# Substitutions in a minibinder against a Bacillales protein

We start with a minibinder of 86 residues that lays two helices across the strands and loops of its target, a copper amine oxidase-like N-terminal domain-containing protein from Bacillales.

The target sequence: MNKKIPASIVGLSLLLTASAGVYAGANLQEIKAYLNGDLKVKVNGQPVQLNDEQGNAILPITYEGNTYLPVRAVAGALKVAVDYDKETSTVLLGEKTEGVAIKTQRFSDSGYSKDKKQTTYANKDYQEVLYDVRDALRSGSFMLFPDKKYQKLVLQIGAVGADIPKIKIEDSQTKALLKEESVAVKDGMKTIEVDISGVKELFIYFEKLQSDAGYVVPLTTSYYK

The starting design: DNRDPIMRALDDLFVILDEYAARGAKFKVTIITDKKIVKFEATAEEYSEVRLELLKAYVEADSVKITVTIIIDGKTIVVEVEAERD

Backbone model:
Amino acid sequence: MNKKIPASIVGLSLLLTASAGVYAGANLQEIKAYLNGDLKVKVNGQPVQLNDEQGNAILPITYEGNTYLPVRAVAGALKVAVDYDKETSTVLLGEKTEGVAIKTQRFSDSGYSKDKKQTTYANKDYQEVLYDVRDALRSGSFMLFPDKKYQKLVLQIGAVGADIPKIKIEDSQTKALLKEESVAVKDGMKTIEVDISGVKELFIYFEKLQSDAGYVVPLTTSYYK
Amino acid sequence: DNRDPIMRALDDLFVILDEYAARGAKFKVTIITDKKIVKFEATAEEYSEVRLELLKAYVEADSVKITVTIIIDGKTIVVEVEAERD
């Protein structure tokens, strides 16, 4: 008589934290696997808890002697960019090979302009910009939302009318200063590269913009990768 | 104007607040959204925090009522904006 080991089978759980619904193709296969609540994860010697975007614990899966971990939780712990391209059904990890224009991701639209007088800088029409030139001494700011999908920001900034002595680029959640720059009018359209690995929200702050002066930031030639 | 109505309201508010911050004003900020209420005070040196919290309200909320009390030269100025996203 063969003794069969009773299998306590927990079916596949679909995690929809970043996806619009489940679009099962004809290629899905049902499997029987175990949730392994005893598995512990360390990153660089530090214990980490695997959580979804709502903060709920996620358990690893054990299947046929292999361990499967939630990719977003692991990437978050390693500060590796993670994204999902719905059109190609592709999980994307790390730096992208082609730039993704910042306008294709959510941003604050403070000073958004398509006006050719404001989108033209140094004889080049950038078509869509964030623009702030006012008759006042002031500060300026905007936010970008890379949503942990990218390793780098390549940001273009042109000074209009006067030099910009201080620009701070911060992780808005941690308040970490990621880069501090200045931009002179003589620099033309300046390119600033920022490491944004693991960053969800960016705050760009312009300190003490002069009257009848300010900035232009192209949305078409500033990009993530 | 096809811009987000909350961002348009914030742009109008920033015109005022940016100038008073440059003049050394202090601020008492109340942000009431459909999600939460945020209250804080800031000096001119802390003005970046005022901008950040206002922009976070734009990101997070579908409606805002923002009251800023501006304190400068012994005077008090109150500015209020309301907006909601359809």
């Amino acid at each position: 008589m063969n003794k069969k080991i009773p299998a306590s089978i927990v079916g596949l759980s679909l995690l929809l934290t970043a996806s619009a619904g489940v679009y099962a193709g004809a290629n899905l296969q049902e499997i029987k696997a175990y949730l392994n609540g005893d598995l512990k994860v360390k990153v660089n010697g530090q214990p980490v808890q695997l959580n979804d975007e709502q903060g709920n614990a996620i358990l690893p899966i054990t299947y046929e002697g292999n361990t499967y971990l939630p990719v977003r939780a692991v990437a978050g712990a390693l500060k590796v960019a993670v994204d999902y391209d719905k059109e190609t059904s592709t999980v994307l990890l790390g730096e992208k090979t082609e730039g993704v224009a910042i306008k294709t991701q959510r941003f604050s639209d403070s000073g958004y302009s398509k006006d050719k007088k404001q989108t033209t800088y140094a004889n080049k029409d950038y078509q869509e910009v964030l623009y702030d030139v006012r008759d006042a001494l002031r500060s300026g700011s905007f936010m970008l939302f890379p949503d942990k999908k990218y390793q780098k920001l390549v940001l273009q900034i042109g000074a209009v009318g006067a030099d910009i002595p201080k620009i701070k680029i911060e992780d808005s959640q941690t308040k970490a200063l990621l880069k501090e720059e200045s931009v002179a009018v003589k620099d033309g359209m300046k390119t600033i590269e920022v490491d944004i690995s693991g960053v969800k929200e960016l705050f760009i702050y312009f300190e003490k913009l002069q009257s009848d002066a300010g900035y232009v930031v192209p949305l078409t030639t500033s990009y993530y990768k | 104007d096809n811009r987000d109505p909350i961002m348009r309201a914030l742009d109008d508010l920033f015109v005022i607040l940016d100038e008073y911050a440059a003049r050394g004003a202090k601020f008492k900020v109340t942000i009431i959204t459909d999600k939460k209420i945020v209250k804080f005070e800031a000096t001119a040196e802390e003005y970046s925090e005022v901008r950040l919290e206002l922009l976070k309200a734009y990101v997070e909320a579908d409606s805002v009522k923002i009251t800023v009390t501006i304190i400068i030269d012994g005077k008090t100025i109150v500015v209020e904006v309301e907006a909601e996203r359809d």

On the binder's first helix, Met7 and Asp11 meet target Ser110, while Asp18 forms a salt bridge with target Arg134. On the second, Leu52 and Leu55 cover target Met143 and Phe203, Arg51 hydrogen-bonds to target Ser141, and Glu49 pairs with target Lys175.

All structures and binding effects here come from prediction, not from experiment. We compare each mutant with the working design, the best one so far.

1. We begin with p.Phe14Ser/p.Val15Lys, and predicted binding is improved. Both first-helix residues only graze target Arg134 beforehand, and neither replacement holds a contact. Elsewhere, binder Asp18 and Arg51 gain hydrogen bonds to target Ser139, while the Asp18 salt bridge and the Asp11 hydrogen bond disappear. That rearrangement may explain the gain, though this mutant cannot separate the substitutions. Both enter the working design.

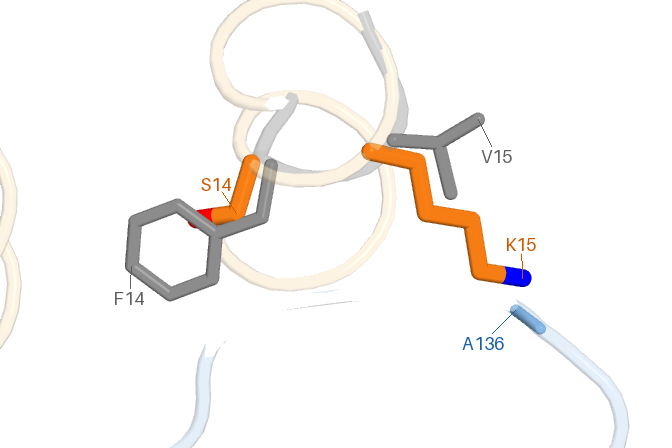
The p.Phe14Ser/p.Val15Lys sites and target Ala136, with the old binder laid onto the new pose, old side chains gray, new ones orange and target residues blue. Dashes in these pictures mark polar contacts in a single prediction; the text goes by what most predictions agree on, which may be fewer bonds.

2. Next, p.Ser48Met/p.Arg51Leu brings a large predicted loss. Both second-helix positions already touch target Tyr205. Met48 now also reaches target Lys168, Glu170 and Phe203, while Leu51 meets Phe203 but cannot keep arginine's hydrogen bonds to Ser139. The binder shifts, and its Leu52 leaves target Met143, so the new packing may come at the expense of the overall fit. We keep neither.

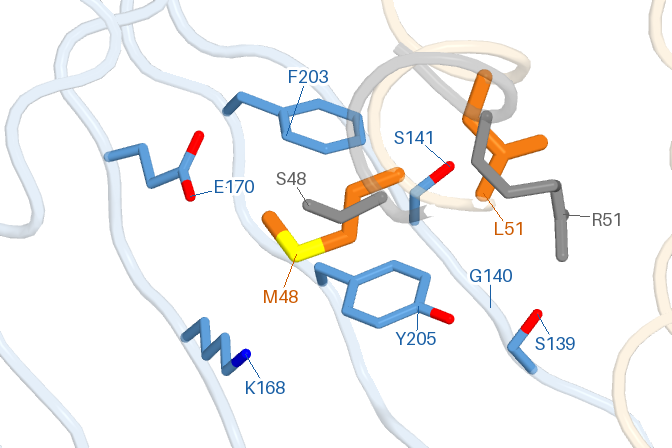
The p.Ser48Met/p.Arg51Leu sites with target Ser139, Lys168, Glu170, Phe203 and Tyr205.

3. With p.Tyr58Thr, predicted affinity is lower. Tyrosine reaches from the second helix to hydrogen-bond with Asp109 in a target loop, whereas threonine makes no lasting contact. It too has a hydroxyl, but is probably too short to span the gap. Tyr58 stays.

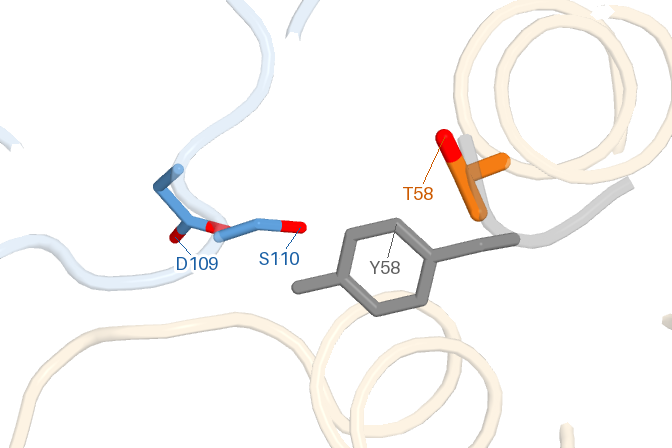
A close view of p.Tyr58Thr with target Asp109 and Ser110.

4. For p.Val81Ile, the predicted effect is negative. This position lies on the binder's fourth strand, where neither residue engages the target. Yet the pose moves, restoring some starting contacts and breaking hydrogen bonds from binder Asp18 and Arg51 to target Ser139. No direct contact explains this; the extra methyl group may alter the binder's own packing. We retain valine.

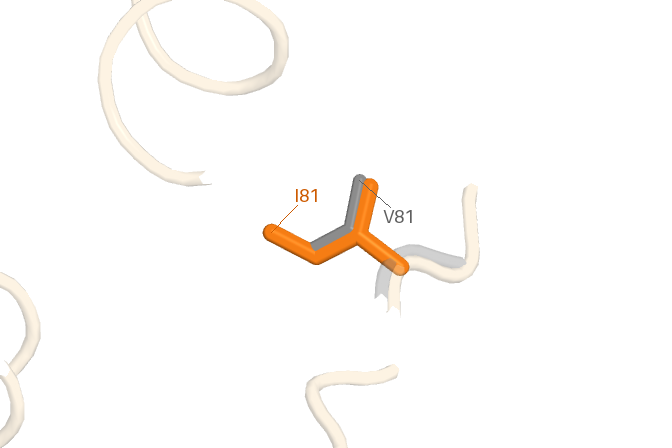
The p.Val81Ile site, with the old binder laid onto the new pose and no target residue near enough to draw.

5. Under p.Asp18His/p.Leu52Phe, the modelled interface deteriorates sharply. In the working design, Asp18 hydrogen-bonds to target Ser139, and Leu52 rests against target Met143, Ser172 and Phe203. The mutant cannot be placed reliably, so we have no new contacts to read. Either ring might crowd its site, and we set both aside.

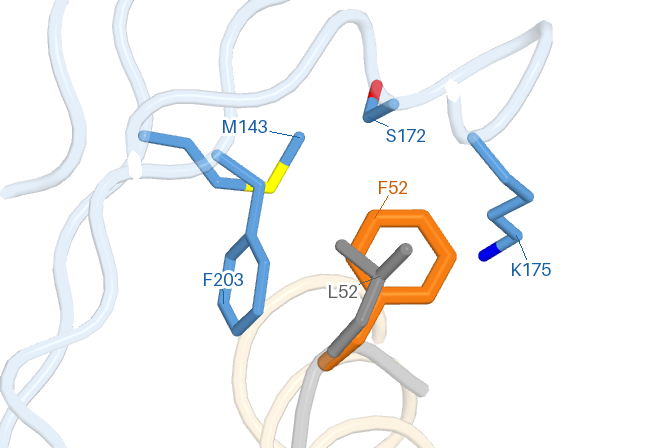
The p.Leu52Phe substitution among target Met143, Ser172, Lys175 and Phe203.

6. Now take p.Asp18Asn/p.Arg51Ala: predicted binding is essentially unchanged. Asparagine preserves aspartate's hydrogen bonds to the side chain and backbone of target Ser139. Alanine gives up arginine's bonds to that serine but still touches target Tyr205. Neither charge seems essential, at least when both go together. The working design stays as it is.

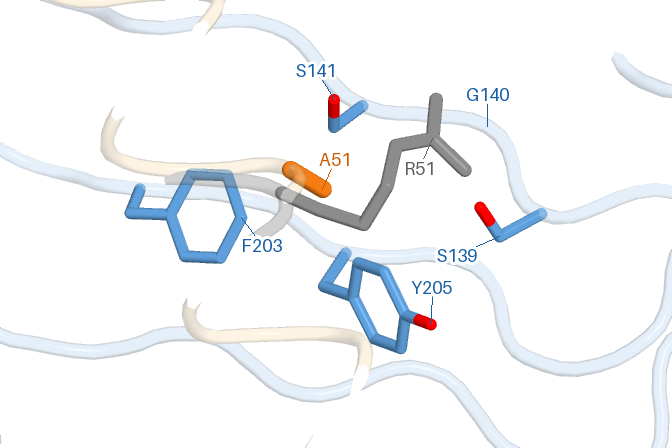
The p.Arg51Ala substitution with target Ser139, Ser141, Phe203 and Tyr205.

7. With p.Asp18Thr/p.Val59Phe, predicted affinity is much lower. Beforehand, Asp18 holds target Ser139, and Val59 on the second helix leans against target Phe145; afterwards, no dependable placement emerges. Branched threonine may suit the helix poorly, or phenylalanine may be too bulky, but we cannot tell which matters. Neither goes forward.

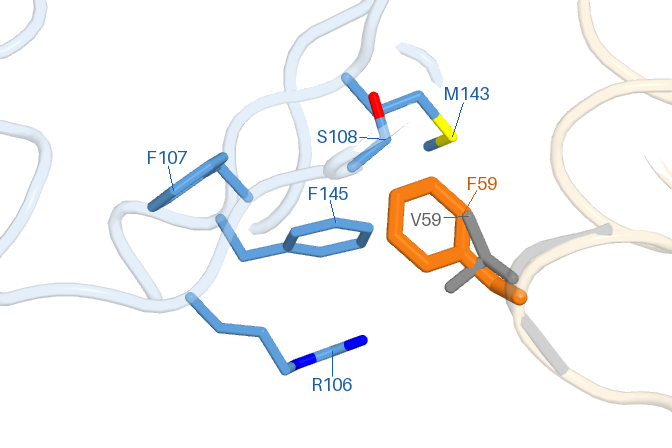
The p.Val59Phe substitution, laid onto the earlier design's pose, with target Arg106, Ser108, Met143 and Phe145.

8. The substitution p.Tyr58Arg gives a predicted loss. Tyrosine's hydrogen bond to target Asp109 is replaced by bonds to the backbone of Ser108 and Asp109. Meanwhile, binder Met7 leaves target Ser110, and binder Arg51 trades the backbone of target Ser139 for Ser141. Arginine reaches the loop, but the stiffer tyrosine may seat the binder better, and we keep it.

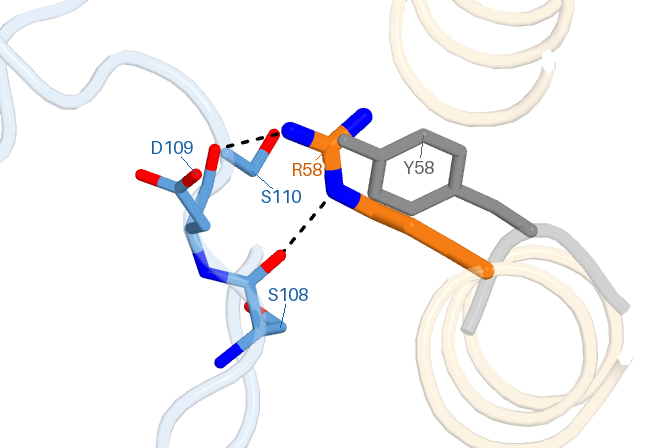
A close view of p.Tyr58Arg beside target Ser108, Asp109 and Ser110.

9. When we turn to p.Tyr47Gln, predicted binding is reduced. This second-helix tyrosine only brushes target Ser139 and Tyr205, and glutamine brushes Tyr205 alone. Nearby, however, binder Arg51 switches its hydrogen bonding from target Ser139 to Ser141. The ring may help position its neighbours, and it remains in the working design.

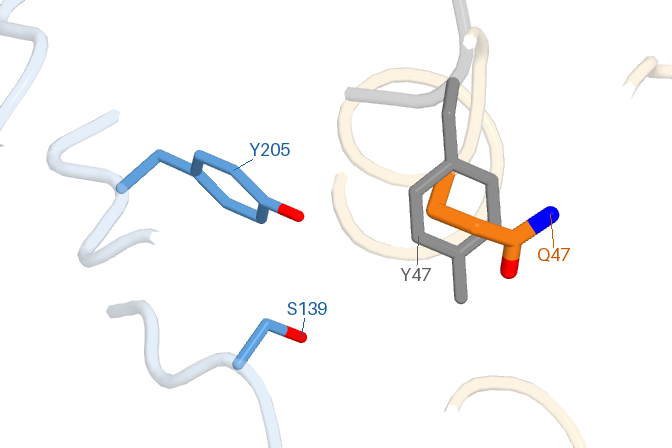
The p.Tyr47Gln site with target Ser139 and Tyr205.

10. For p.Glu49Asp, predicted affinity is higher. In the working design, this second-helix glutamate has only a marginal contact with target Lys175, whereas aspartate forms a salt bridge with it. The charge is the same, so the shorter, less flexible side chain probably presents it better. We carry Asp49 forward.

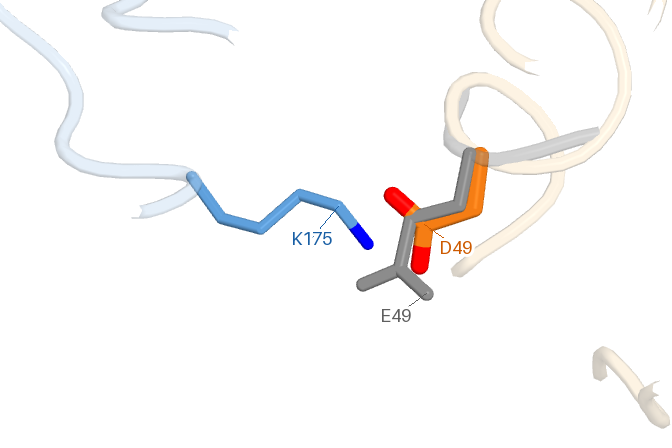
A close view of p.Glu49Asp with target Lys175.

11. With p.Lys15Val, the modelled interface improves. Lysine has no stable partner, while the restored valine sits against target Ala136, a small nonpolar contact that plausibly suits it. This suggests that the first mutant's gain owed more to Ser14 than to Lys15. Val15 joins Ser14 and Asp49 in the working design.

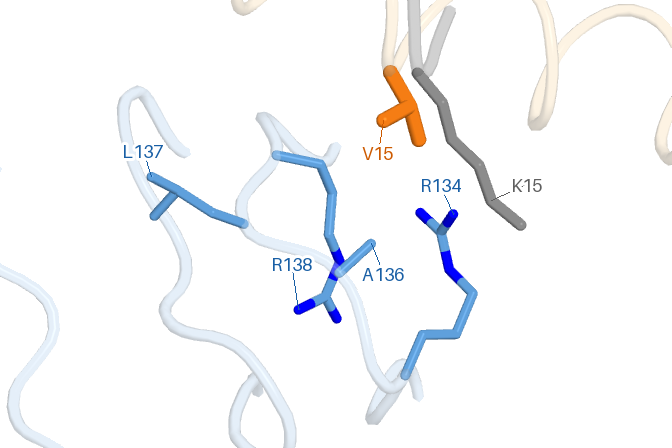
The p.Lys15Val site with target Arg134, Ala136, Leu137 and Arg138.

12. Here p.Asp18His comes alone, and its predicted effect is negative. Histidine keeps the hydrogen bond to the backbone of target Ser139 and adds contact with Leu137, but loses the bond to the serine's side chain. A compact group that engages both parts of Ser139 appears preferable, so Asp18 stays.

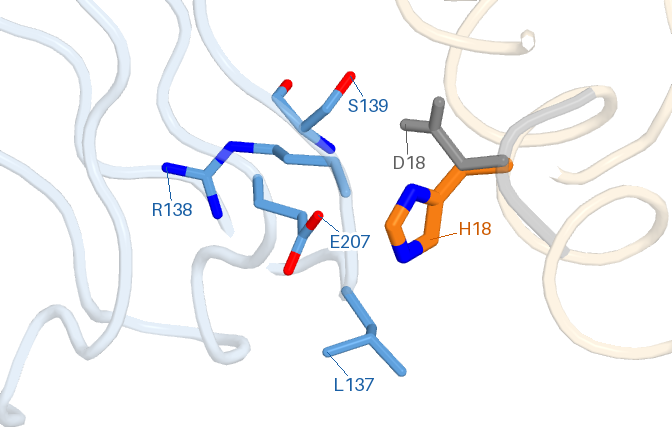
The p.Asp18His site with target Leu137, Arg138, Ser139 and Glu207.

13. After p.Val15Asp, predicted binding is reduced. Aspartate exchanges valine's contact with target Ala136 for a salt bridge to Arg134, and binder Asp18 sits less snugly against target Ser139. The charge pair apparently fails to repay the lost packing, perhaps because charged groups must shed water to meet. We keep valine.

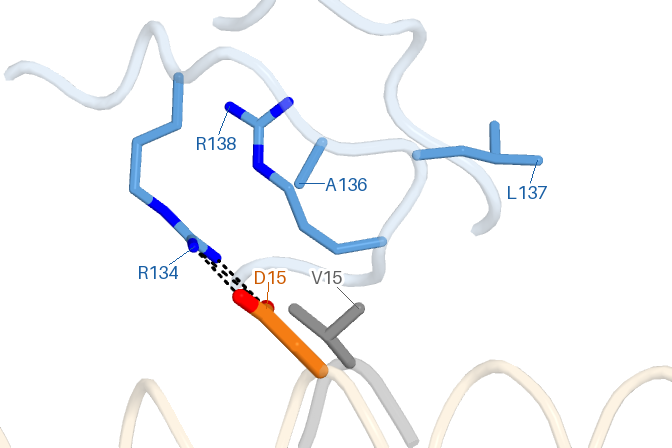
A close view of p.Val15Asp with target Arg134, Ala136, Leu137 and Arg138.

14. Moving to p.Leu55Arg, we see a predicted loss. Leucine lies across the target's strands, on Ser141, Phe142, Met143 and Phe203. Arginine keeps Met143 and hydrogen-bonds to target Ser110 and Ser141, but loses both phenylalanines. This largely nonpolar patch seems better served by hydrophobic cover than by added polar bonds. Leu55 remains.

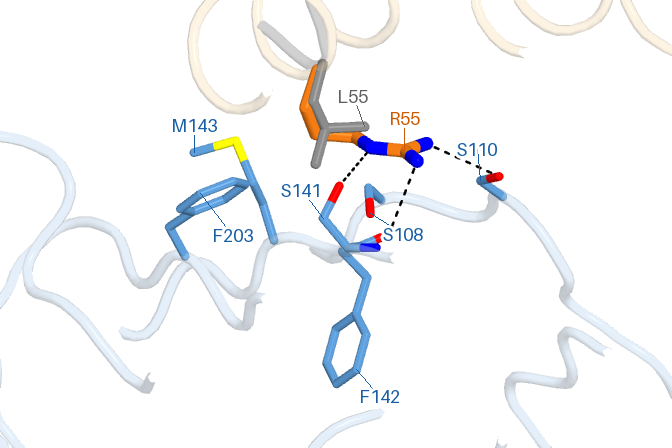
The p.Leu55Arg site among target Ser110, Ser141, Phe142, Met143 and Phe203.

15. One helical turn away, p.Leu52Lys lowers predicted affinity. Lysine still touches target Ser172 and Phe203, adding a salt bridge to Glu170 and a hydrogen bond to the Ser172 backbone. But leucine's contact with target Met143 goes, and binder Asp49 now lies near the like-charged target Glu170. Those costs probably outweigh the new bonds, and we retain Leu52.

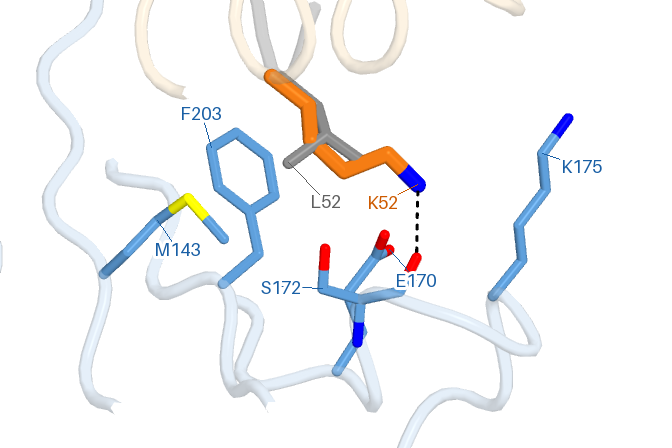
The p.Leu52Lys site among target Met143, Glu170, Ser172, Lys175 and Phe203.

16. With p.Met7Leu, the predicted effect is about neutral. Both side chains reach from the first helix to rest on target Ser110, so this contact seems to accept either nonpolar shape. The working design keeps methionine.

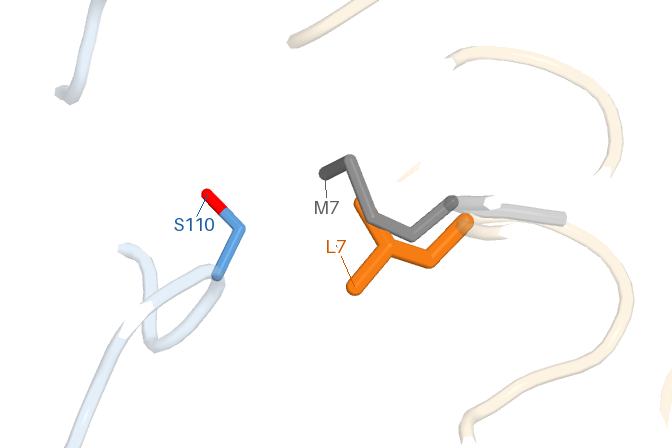
A close view of p.Met7Leu with target Ser110.

17. The pair p.Asp11Asn/p.Tyr58Met produces a large predicted loss. Binder position 11 only skims target Arg134, before and after. Met58 cannot replace tyrosine's hydrogen bond to target Asp109 and merely grazes Ser110. That agrees with the other substitutions at 58, although removing the charge at 11 may contribute. We take neither.

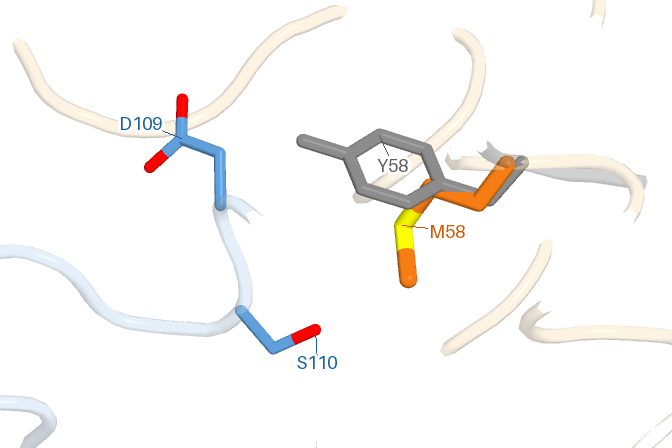
The p.Tyr58Met substitution beside target Asp109 and Ser110.

18. With p.Asp18Gln/p.Leu55Asp, the modelled interface deteriorates. Gln18 holds the backbone of target Ser139 but loses its side chain. Asp55 hydrogen-bonds to target Ser141 and still touches Met143, while giving up Phe142 and Phe203. Both changes echo earlier losses, so either could be responsible, and neither is kept.

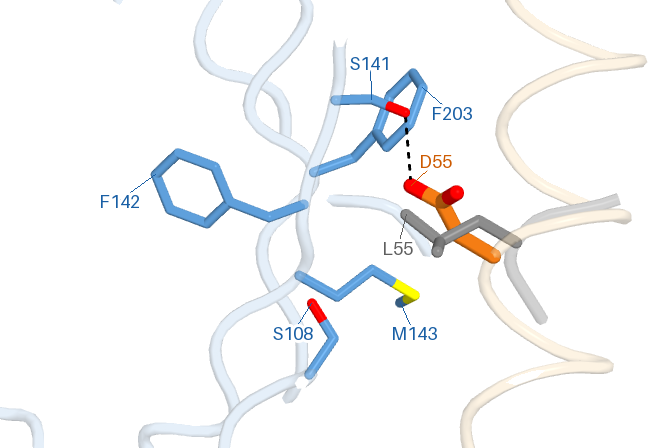
The p.Leu55Asp substitution with target Ser141, Phe142, Met143 and Phe203.

The best design overall is therefore mutant 11, which differs from the start by p.Phe14Ser/p.Glu49Asp. Its predicted binding is greatly improved over the starting design, and its interface is modelled with confidence.

The final sequence: DNRDPIMRALDDLSVILDEYAARGAKFKVTIITDKKIVKFEATAEEYSDVRLELLKAYVEADSVKITVTIIIDGKTIVVEVEAERD

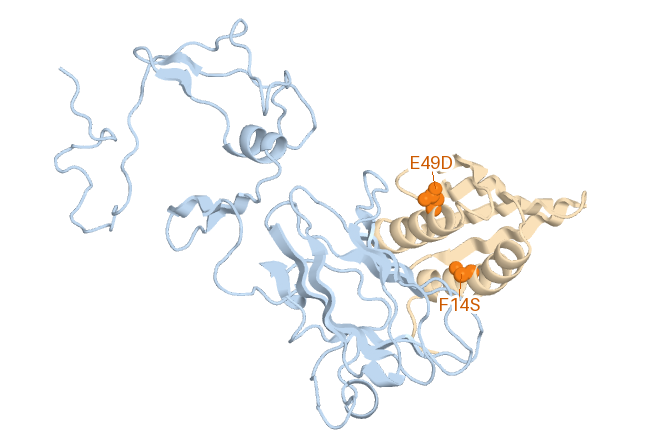
The whole final complex, with the target pale blue, the binder pale orange and the side chains that differ from the start as orange spheres.

So what does this target want from a binder? The predictions favor a hydrophobic centre, with binder Leu52 and Leu55 covering target Met143 and Phe203. Around it, they favor polar groups of the right reach: Tyr58 for target Asp109, Asp49 for target Lys175, and a short residue at 18 that bonds to both the backbone and side chain of target Ser139. Aspartate does that, as does asparagine when paired with Ala51. Valine at 15 suits target Ala136, while binder Ser14 and Tyr47 appear to help indirectly, and position 7 accepts methionine or leucine.

The predictions argue against charged residues at binder positions 15, 52 and 55, even where new salt bridges or hydrogen bonds form, and against replacing Tyr47 or Tyr58. Added bulk at 48, 52 or 59 is suspect, though seen only in double mutants. Even a conservative substitution away from the interface, as at binder Val81, can shift the pose and reduce predicted binding.